# Reading a nanobody interface, one variant at a time

The target is a DUF5615 domain-containing protein from Cyanophyceae; the sequence shown may be one domain of it.

Target sequence: MKFLIDEDLSPQAALYLQKELLVDAVSVRDRGLLGADDRQVFKYAFDEDRIIVTANIADFEDFINAYEVHGGIVFIQEGDLLRHEQISVITEAVKTIQTEIKAGRDMLNRVLYISFNGTKWFKNSP

Starting nanobody, with each chain numbered sequentially: QVQLQESGGGLVQAGGSLRLSCAASGNTFRDYAMGWYRQAPGKEREFVAAITTGGRTIYADSVKGRFTISRDNAKNTVYLQMNSLKPEDTAVYYCASGLPEYWGQGTQVTVSS

The two are predicted to dock like this:
């Protein structure tokens, strides 16, 4: 399972996932996509088989509505989390997705909405 | 740039099977996720199946359990095995790459009752 941490989140979250959860995670910054528009990030993630993790819900929801397929997205509801809070909520998201995979459910065309206060839900894309 | 060519369409009775092929030419086929879409007369084009570069697959609910997508990176080809076909599966089937960015010309599948 592979992740792409969007530029609105700390690249330290990708390092934490690599080191502590042993998960293939990279940041937009580490892949030379800093300054790329969100469409380019969306395409890169799908072609690389990476689940996007972002707090920029509005822009990526527009792409979900425009495209019929994507590799999975995690939407963090809060845009103002501190670094350690981001790492905490992203860790919960990764563990939730790992449970889904073990149950035989892929993240392809699925969206996980998650908040730091513990609420989370899945939405299937069209 | 990637060019896609579908084949394998035709007329088949309900309950029958067909295998669609999509040959890709151009740059790095193995670097793209691949998919199948279909468009029935008077309807919008709809998603059928996709396969990622890592071989992960996703299916529309209407075809799950009946259709199987696969890829052969050595032949730059993606396949759609369609079993237990229904008249509702009648459509032009399109191969696509990326999200999607490149489209094939389409192949007609007609399922008679």
């Amino acid at each position: 399972m592979k992740f792409l941490i969007d530029e609105d989140l700390s690249p330290q979250a990708a390092l934490y996932l690599q080191k502590e959860l042993l998960v293939d995670a990279v940041s937009v910054r580490d892949r030379g996509l800093l300054g790329a528009d969100d469409r380019q990030v969306f395409k890169y993630a799908f072609d690389e088989d990476r689940i996007i993790v972002t707090a920029n819900i509005a822009d990526f929801e527009d792409f979900i509505n425009a495209y019929e397929v994507h590799g999975g997205i995690v939407f963090i509801q809060e845009g103002d989390l501190l670094r350690h809070e981001q790492i905490s909520v992203i860790t919960e998201a990764v563990k939730t997705i790992q449970t889904e995979i073990k149950a035989g459910r892929d993240m392809l065309n699925r969206v996980l909405y998650i908040s730091f206060n513990g609420t989370k839900w899945f939405k299937n894309s069209p | 740039q990637v060019q896609l060519q579908e084949s394998g369409g035709g007329l088949v009775q309900a309950g029958g099977s067909l295998r669609l092929s999509c040959a890709a030419s151009g740059n790095t086929f193995r670097d793209y996720a691949m998919g199948w879409y279909r468009q029935a007369p008077g309807k919008e084009r709809e998603f059928v199946a996709a396969i990622t570069t890592g071989g992960r697959t996703i299916y529309a609910d209407s075809v799950k359990g009946r259709f199987t997508i696969s890829r052969d990176n050595a032949k730059n080809t993606v396949y759609l095995q369609m079993n237990s076909l229904k008249p509702e599966d009648t459509a032009v089937y399109y191969c696509a790459s990326g999200l999607p960015e490149y489209w094939g010309q389409g192949t007609q599948v007609t399922v008679s009752s």

Every structure and every outcome below is computed, inferred from how well a structure prediction model rates the interface; nothing here is measured.

## 1. Thr53, Arg56 and Leu99

What happens when p.Thr53Ser and p.Arg56Lys, both in the CDR2 loop, are combined with p.Leu99Thr in CDR3?

Prediction: the variant is a poorer predicted binder than the starting design, which remains the best design so far. In that design, Thr53 hydrogen-bonds to the backbone of the target's Asp47, Arg56 forms salt bridges with target Asp49 and Asp106, and Leu99 packs against a largely aromatic patch: Phe42, Phe46 and Tyr67, with Lys43 and Val69. With the mutations, the model no longer settles on a reliable pose. Threonine is smaller and more polar than leucine, which probably suits that patch less, but three simultaneous changes cannot be told apart.

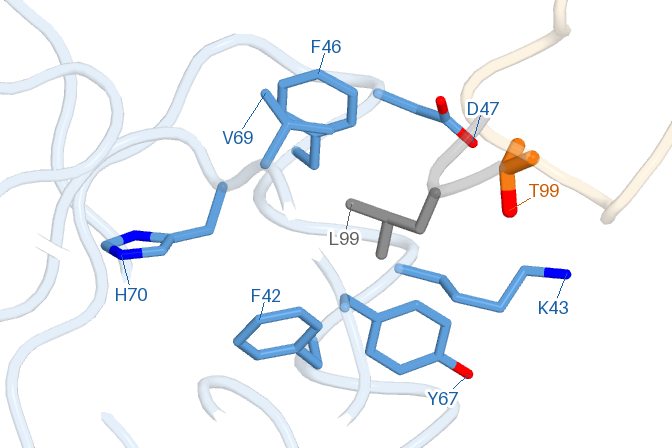
p.Leu99Thr laid onto the earlier design's pose, with the old side chain gray, the new one orange and target residues, including Phe42, Phe46 and Tyr67, blue. Dashes in these pictures mark polar contacts in a single prediction; only those that persist from model to model count as bonds in the text.

## 2. Arg56 alone

Does p.Arg56Lys, on its own in CDR2, help, hurt or make no difference?

Prediction: it is expected to hurt, and arginine stays. Arg56 pairs with two acidic loop residues of the target, Asp49 and Asp106, and also packs on Leu108. Lysine keeps the positive charge, yet the complex is no longer placed with confidence. Charge alone therefore seems insufficient; arginine's larger charged group may be better suited to serving two acids at once.

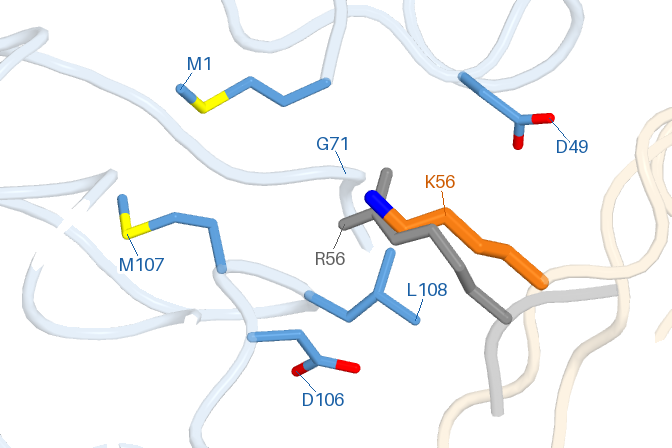
p.Arg56Lys beside target residues Asp49, Asp106 and Leu108.

## 3. Asp31, Arg56 and Ile58

How does the nanobody respond to p.Asp31Phe in CDR1 together with p.Arg56Lys and p.Ile58Trp in CDR2?

Prediction: this is a poorer predicted binder, so the starting design is kept. There, Asp31 only brushes the target's Asp47, while Ile58 packs on Leu108 next to Arg56. None of these contacts can be read dependably in the variant. The arginine-to-lysine change is already expected to hurt alone, so it may account for much of the loss. What the two large aromatic residues contribute remains unknown.

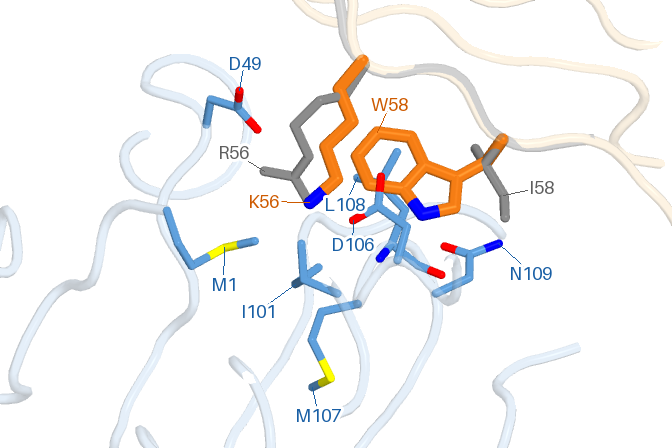
p.Arg56Lys and p.Ile58Trp laid onto the earlier design's pose, near target residues Asp49, Asp106 and Leu108.

## 4. Arg56 again

If lysine is replaced by something short and neutral, as in p.Arg56Ser, where does the prediction go?

Prediction: the modelled interaction gets weaker, and Arg56 is retained. Serine has no charge to offer Asp49 and Asp106, and little bulk to lay against Leu108. The likely reason is the loss of both roles, although the variant's own pose is too uncertain to show what replaces them.

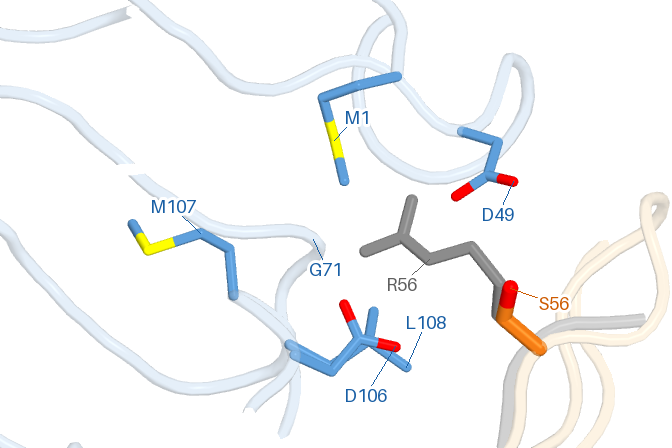
p.Arg56Ser laid onto the earlier design's pose, near target residues Asp49, Asp106 and Leu108.

## 5. Gly54

Gly54 sits in CDR2 and has no side chain. What does p.Gly54His do?

Prediction: the variant is a poorer predicted binder, and glycine stays for now. Gly54 lies near the target's Asp49 but makes only a marginal contact. Histidine could in principle interact with an acid, yet the model loses confidence in the complex. One plausible reason is size: a ring now has to fit where there was almost nothing.

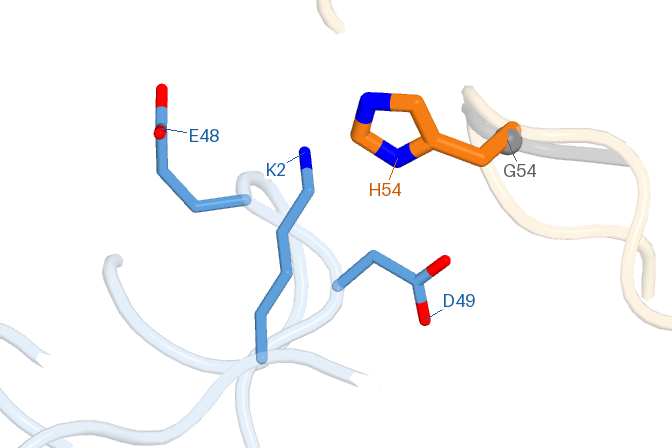
p.Gly54His laid onto the earlier design's pose, near target residues Lys2, Glu48 and Asp49.

## 6. Asp31 alone

In CDR1, what is the effect of p.Asp31Thr, which swaps an acid for a neutral, polar residue?

Prediction: it is a better predicted binder, and Thr31 is carried forward. The contact itself hardly changes: both residues lie at the edge of the interface, just touching the target's Asp47. What differs is charge. Two aspartates near each other tend to repel, so removing the binder's negative charge probably eases the approach.

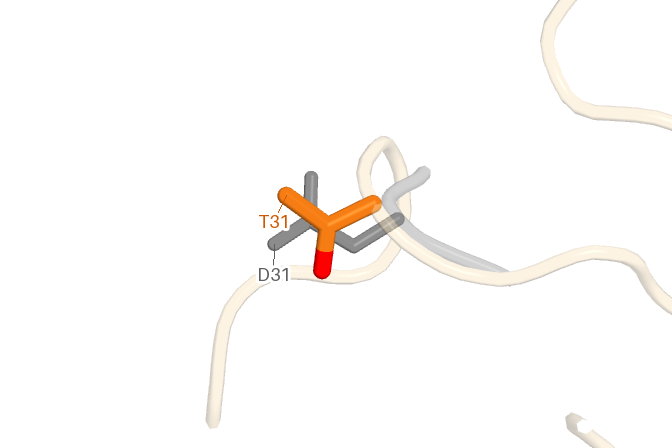
p.Asp31Thr in CDR1, with no target residue close enough to be drawn.

## 7. Tyr32

Next door in CDR1, does p.Tyr32Lys shift the balance?

Prediction: essentially no change is expected, so the best design so far keeps Tyr32. This is instructive, because the contacts alone suggest a gain: tyrosine has only a slight contact with the target's Asp47, whereas lysine forms a salt bridge with it. The contacts do not explain why the new bridge brings no predicted benefit. A contact that looks attractive is not always an improvement.

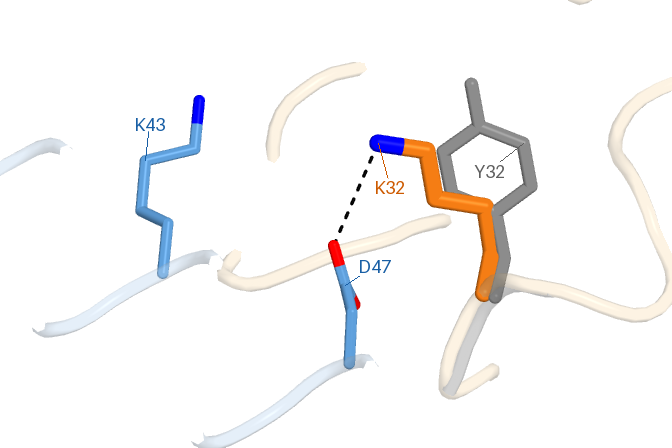
p.Tyr32Lys near target residues Lys43 and Asp47.

## 8. Tyr32, Gly54 and Gly98

What if p.Tyr32Lys returns, accompanied by p.Gly54Thr in CDR2 and p.Gly98Ser in CDR3?

Prediction: the modelled interaction gets stronger, and all three mutations are carried forward. Lys32 again bridges to the target's Asp47, Ser98 hydrogen-bonds to that same aspartate, and Thr54 hydrogen-bonds to Asp49. Elsewhere, the binder's Tyr37 gains a hydrogen bond to the backbone of target Tyr67. Small polar side chains appear to suit this acidic edge. Since lysine alone is neutral, the gain seems to need one or both of the other changes, but which one is not resolved.

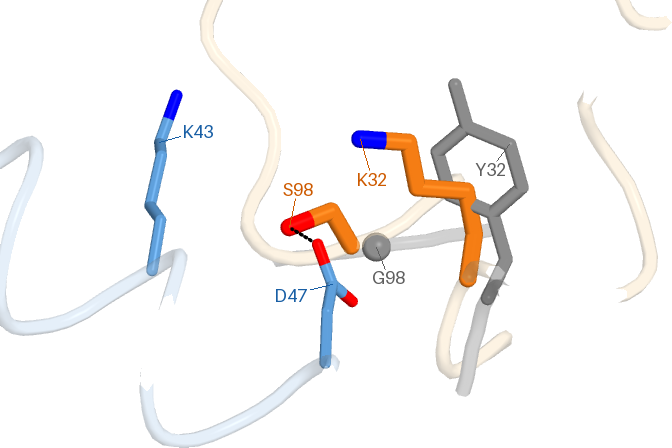
p.Gly98Ser and p.Tyr32Lys near target residues Lys43 and Asp47.

## 9. Pro100

Pro100 is in CDR3. Does p.Pro100Gly matter?

Prediction: the variant comes out about level, and Pro100 is kept. The contacts nevertheless rearrange. Proline's packing on the target's Tyr67 disappears, as do Tyr37's hydrogen bond to the Tyr67 backbone and Glu101's salt bridge with Lys43; Glu101 now lies near Asp47, a like charge. In return, the binder's Thr52 packs on Phe46. That gain may offset part of the loss, but the contacts do not fully explain the even result.

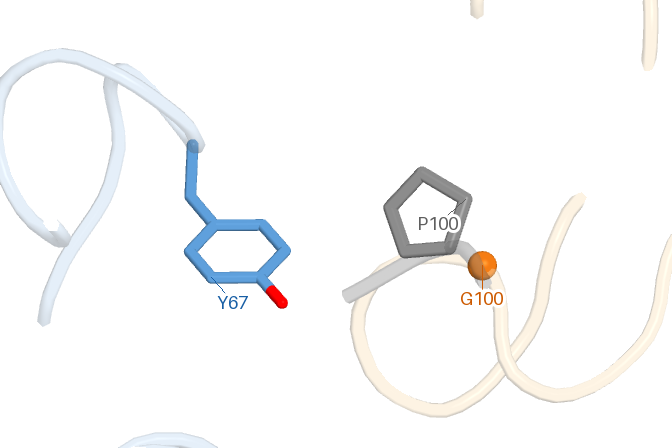
p.Pro100Gly near target residue Tyr67.

## 10. Ala33

What follows from p.Ala33His, a much larger side chain in CDR1?

Prediction: this is a far poorer predicted binder, and Ala33 stays. Alanine packs on the target's Phe46, and its backbone hydrogen-bonds to Asp47. With histidine, the model cannot commit to a pose. The small alanine probably fits a tight spot against the helix that carries Phe46 and Asp47, leaving little room for a bulky, polar ring.

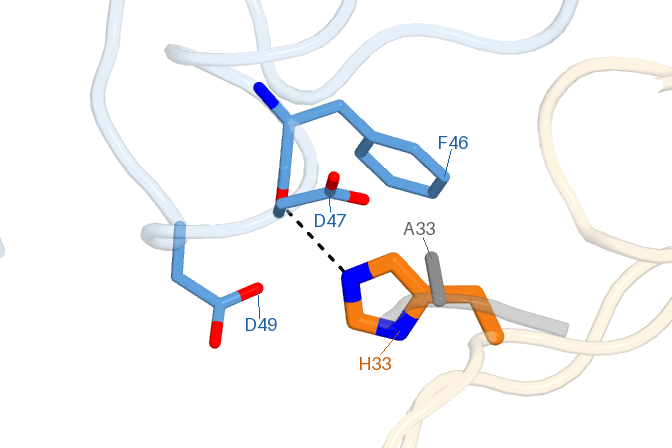
p.Ala33His near target residues Phe46, Asp47 and Asp49.

## 11. Arg56, now asparagine

With the improved surroundings in place, how does p.Arg56Asn fare in CDR2?

Prediction: it is expected to hurt badly, so arginine remains. Asparagine is polar but uncharged, and shorter than arginine. It cannot form the salt bridges to the target's Asp49 and Asp106, which is the likeliest reason for the drop. The predicted arrangement of the variant is itself unreliable.

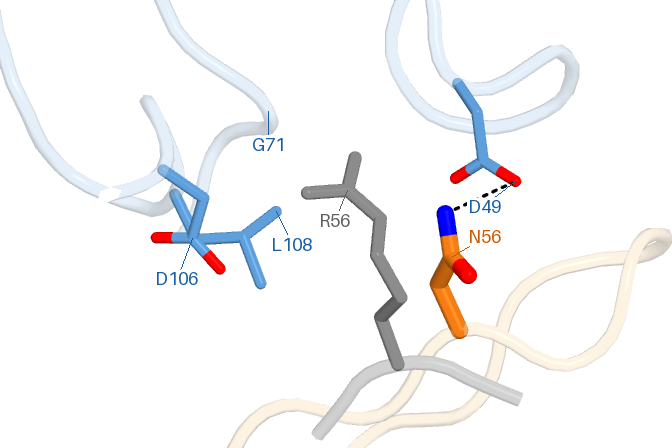
p.Arg56Asn near target residues Asp49, Asp106 and Leu108.

## 12. Ile58 alone

What does p.Ile58Glu do to the outer part of CDR2?

Prediction: the modelled interaction gets much weaker, and Ile58 is kept. In the best design so far, isoleucine packs on the target's Leu108 and Asn109. Glutamate puts a negative charge where a greasy side chain had been, with target Asp106 in the same loop. Both the lost nonpolar packing and the unfavourable charge are plausible causes; the model gives no dependable pose to choose between them.

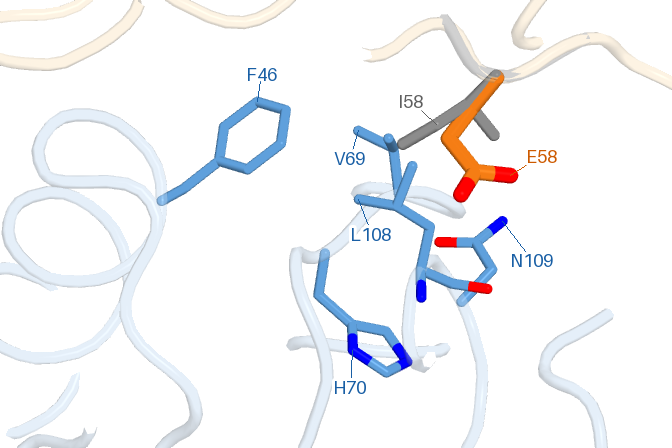
p.Ile58Glu laid onto the earlier design's pose, near target residues Phe46, Val69, Leu108 and Asn109.

## 13. Thr31

Threonine and valine are similar in size. Is p.Thr31Val in CDR1 therefore a neutral swap?

Prediction: no, it is a poorer predicted binder, and Thr31 stays. Threonine's light touch on the target's Asp47 is gone, and valine makes no lasting contact of its own. Valine is uncharged too, so avoiding a negative charge is not the whole story; a polar side chain probably suits this edge beside an aspartate better than a nonpolar one.

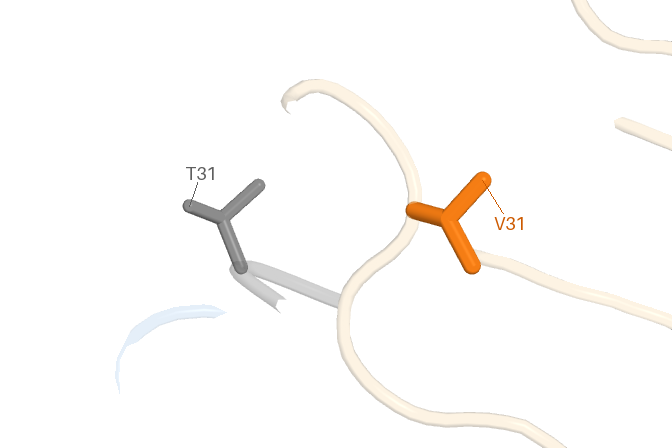
p.Thr31Val, with the old binder laid onto the new pose and no target residue close enough to be drawn.

## 14. Ser98

The target's Asp47 is acidic, so does p.Ser98Lys in CDR3 exploit it?

Prediction: it is a much poorer predicted binder, and Ser98 is retained. Serine hydrogen-bonds to Asp47, a residue that Lys32 already engages through a salt bridge. Another lysine has the right charge on paper, yet confidence in the complex collapses. Its length is the more likely problem, since a small residue sits here comfortably.

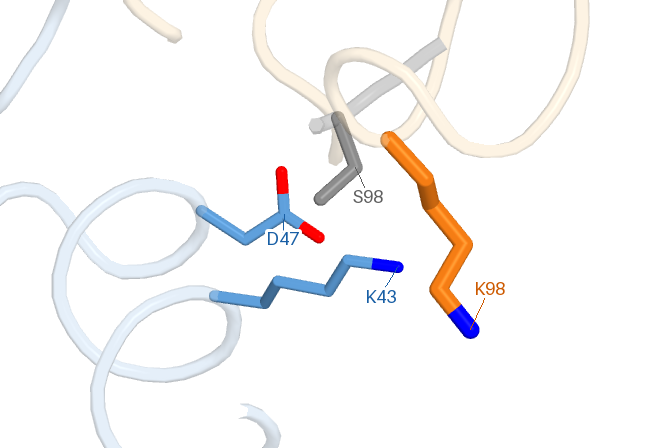
p.Ser98Lys near target residues Lys43 and Asp47.

## 15. Thr31, Thr52 and Leu99

What becomes of the interface with p.Thr31Ser in CDR1, p.Thr52Asp in CDR2 and p.Leu99Gly in CDR3?

Prediction: the combination is expected to hurt severely, and none of it is kept. Before the change, Thr52 packs on the target's Asp49, while Leu99 packs on Phe42, Lys43, Phe46 and Tyr67 and hydrogen-bonds to Lys43 through its backbone. Glycine gives up leucine's nonpolar bulk, and aspartate brings like charge towards Asp49. Either could contribute, but the mutations are not separated and the pose is unclear.

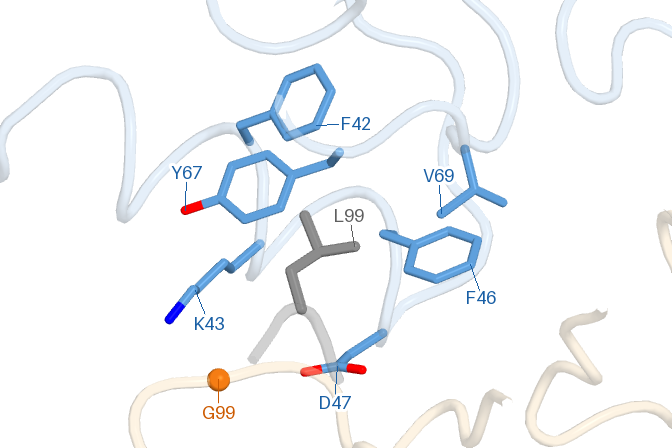
p.Leu99Gly laid onto the earlier design's pose, near target residues Phe42, Lys43, Phe46 and Tyr67.

## 16. Thr52 alone

Finally for CDR2, how does the nanobody take to p.Thr52Leu?

Prediction: it is a far better predicted binder, and Leu52 is carried forward. Threonine packs only on the target's Asp49; leucine keeps that contact and adds packing on Phe46. The neighbouring Thr54 now packs on Asp49 as well. A larger nonpolar side chain beside an aromatic ring is the probable source of the gain.

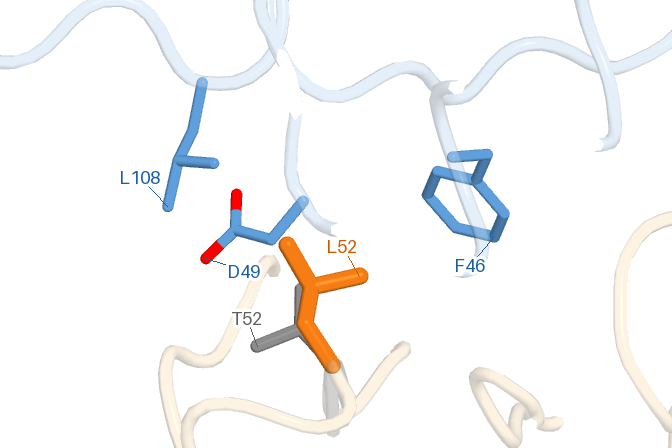
p.Thr52Leu near target residues Phe46, Asp49 and Leu108.

## The final design

The best design overall carries p.Asp31Thr, p.Tyr32Lys, p.Thr52Leu, p.Gly54Thr and p.Gly98Ser. It is a far better predicted binder than the starting nanobody, and its modelled interface is confident.

Final sequence: QVQLQESGGGLVQAGGSLRLSCAASGNTFRTKAMGWYRQAPGKEREFVAAILTTGRTIYADSVKGRFTISRDNAKNTVYLQMNSLKPEDTAVYYCASSLPEYWGQGTQVTVSS

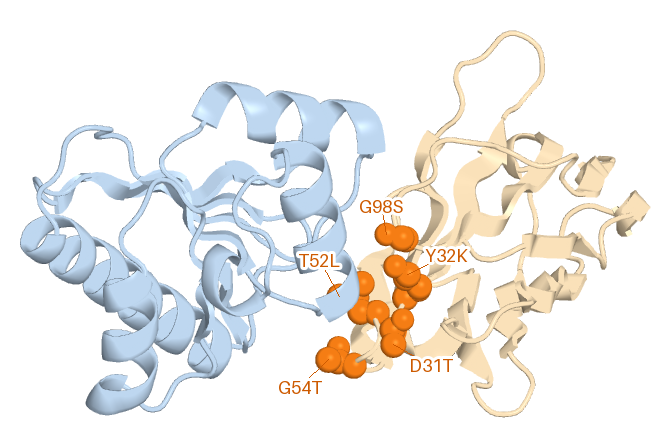
The whole final complex, with the target pale blue, the binder pale orange and the side chains that differ from the start shown as orange spheres.

## What this target wants from a binder

The predictions favor a nonpolar core ringed by charge-matched and small polar contacts. For the core, position 52 wants a nonpolar side chain such as leucine against the target's Phe46, and position 33 wants to stay small. Leu99 fills the patch around Phe42, Phe46 and Tyr67; its replacements, threonine and glycine, appear only in poorer combinations, so its importance is likely but not isolated. Ile58 suits the surface around Leu108, where glutamate is strongly disfavored.

Around the core, the target's Asp47, Asp49 and Asp106 set the rules. Arginine at 56 is the clearest requirement, as lysine, serine and asparagine are each predicted to be poorer. Position 31 favors neutral, polar threonine over both aspartate and valine. Threonine at 54 and serine at 98 belong to a favorable combination, though their separate shares are unknown; histidine at 54 and lysine at 98 are best avoided. Lysine at 32 is tolerated, but shows no predicted benefit alone.

In short, the predictions favor keeping negative charge away from the aspartates, bulk out of tight positions, and nonpolar side chains against the aromatic patch.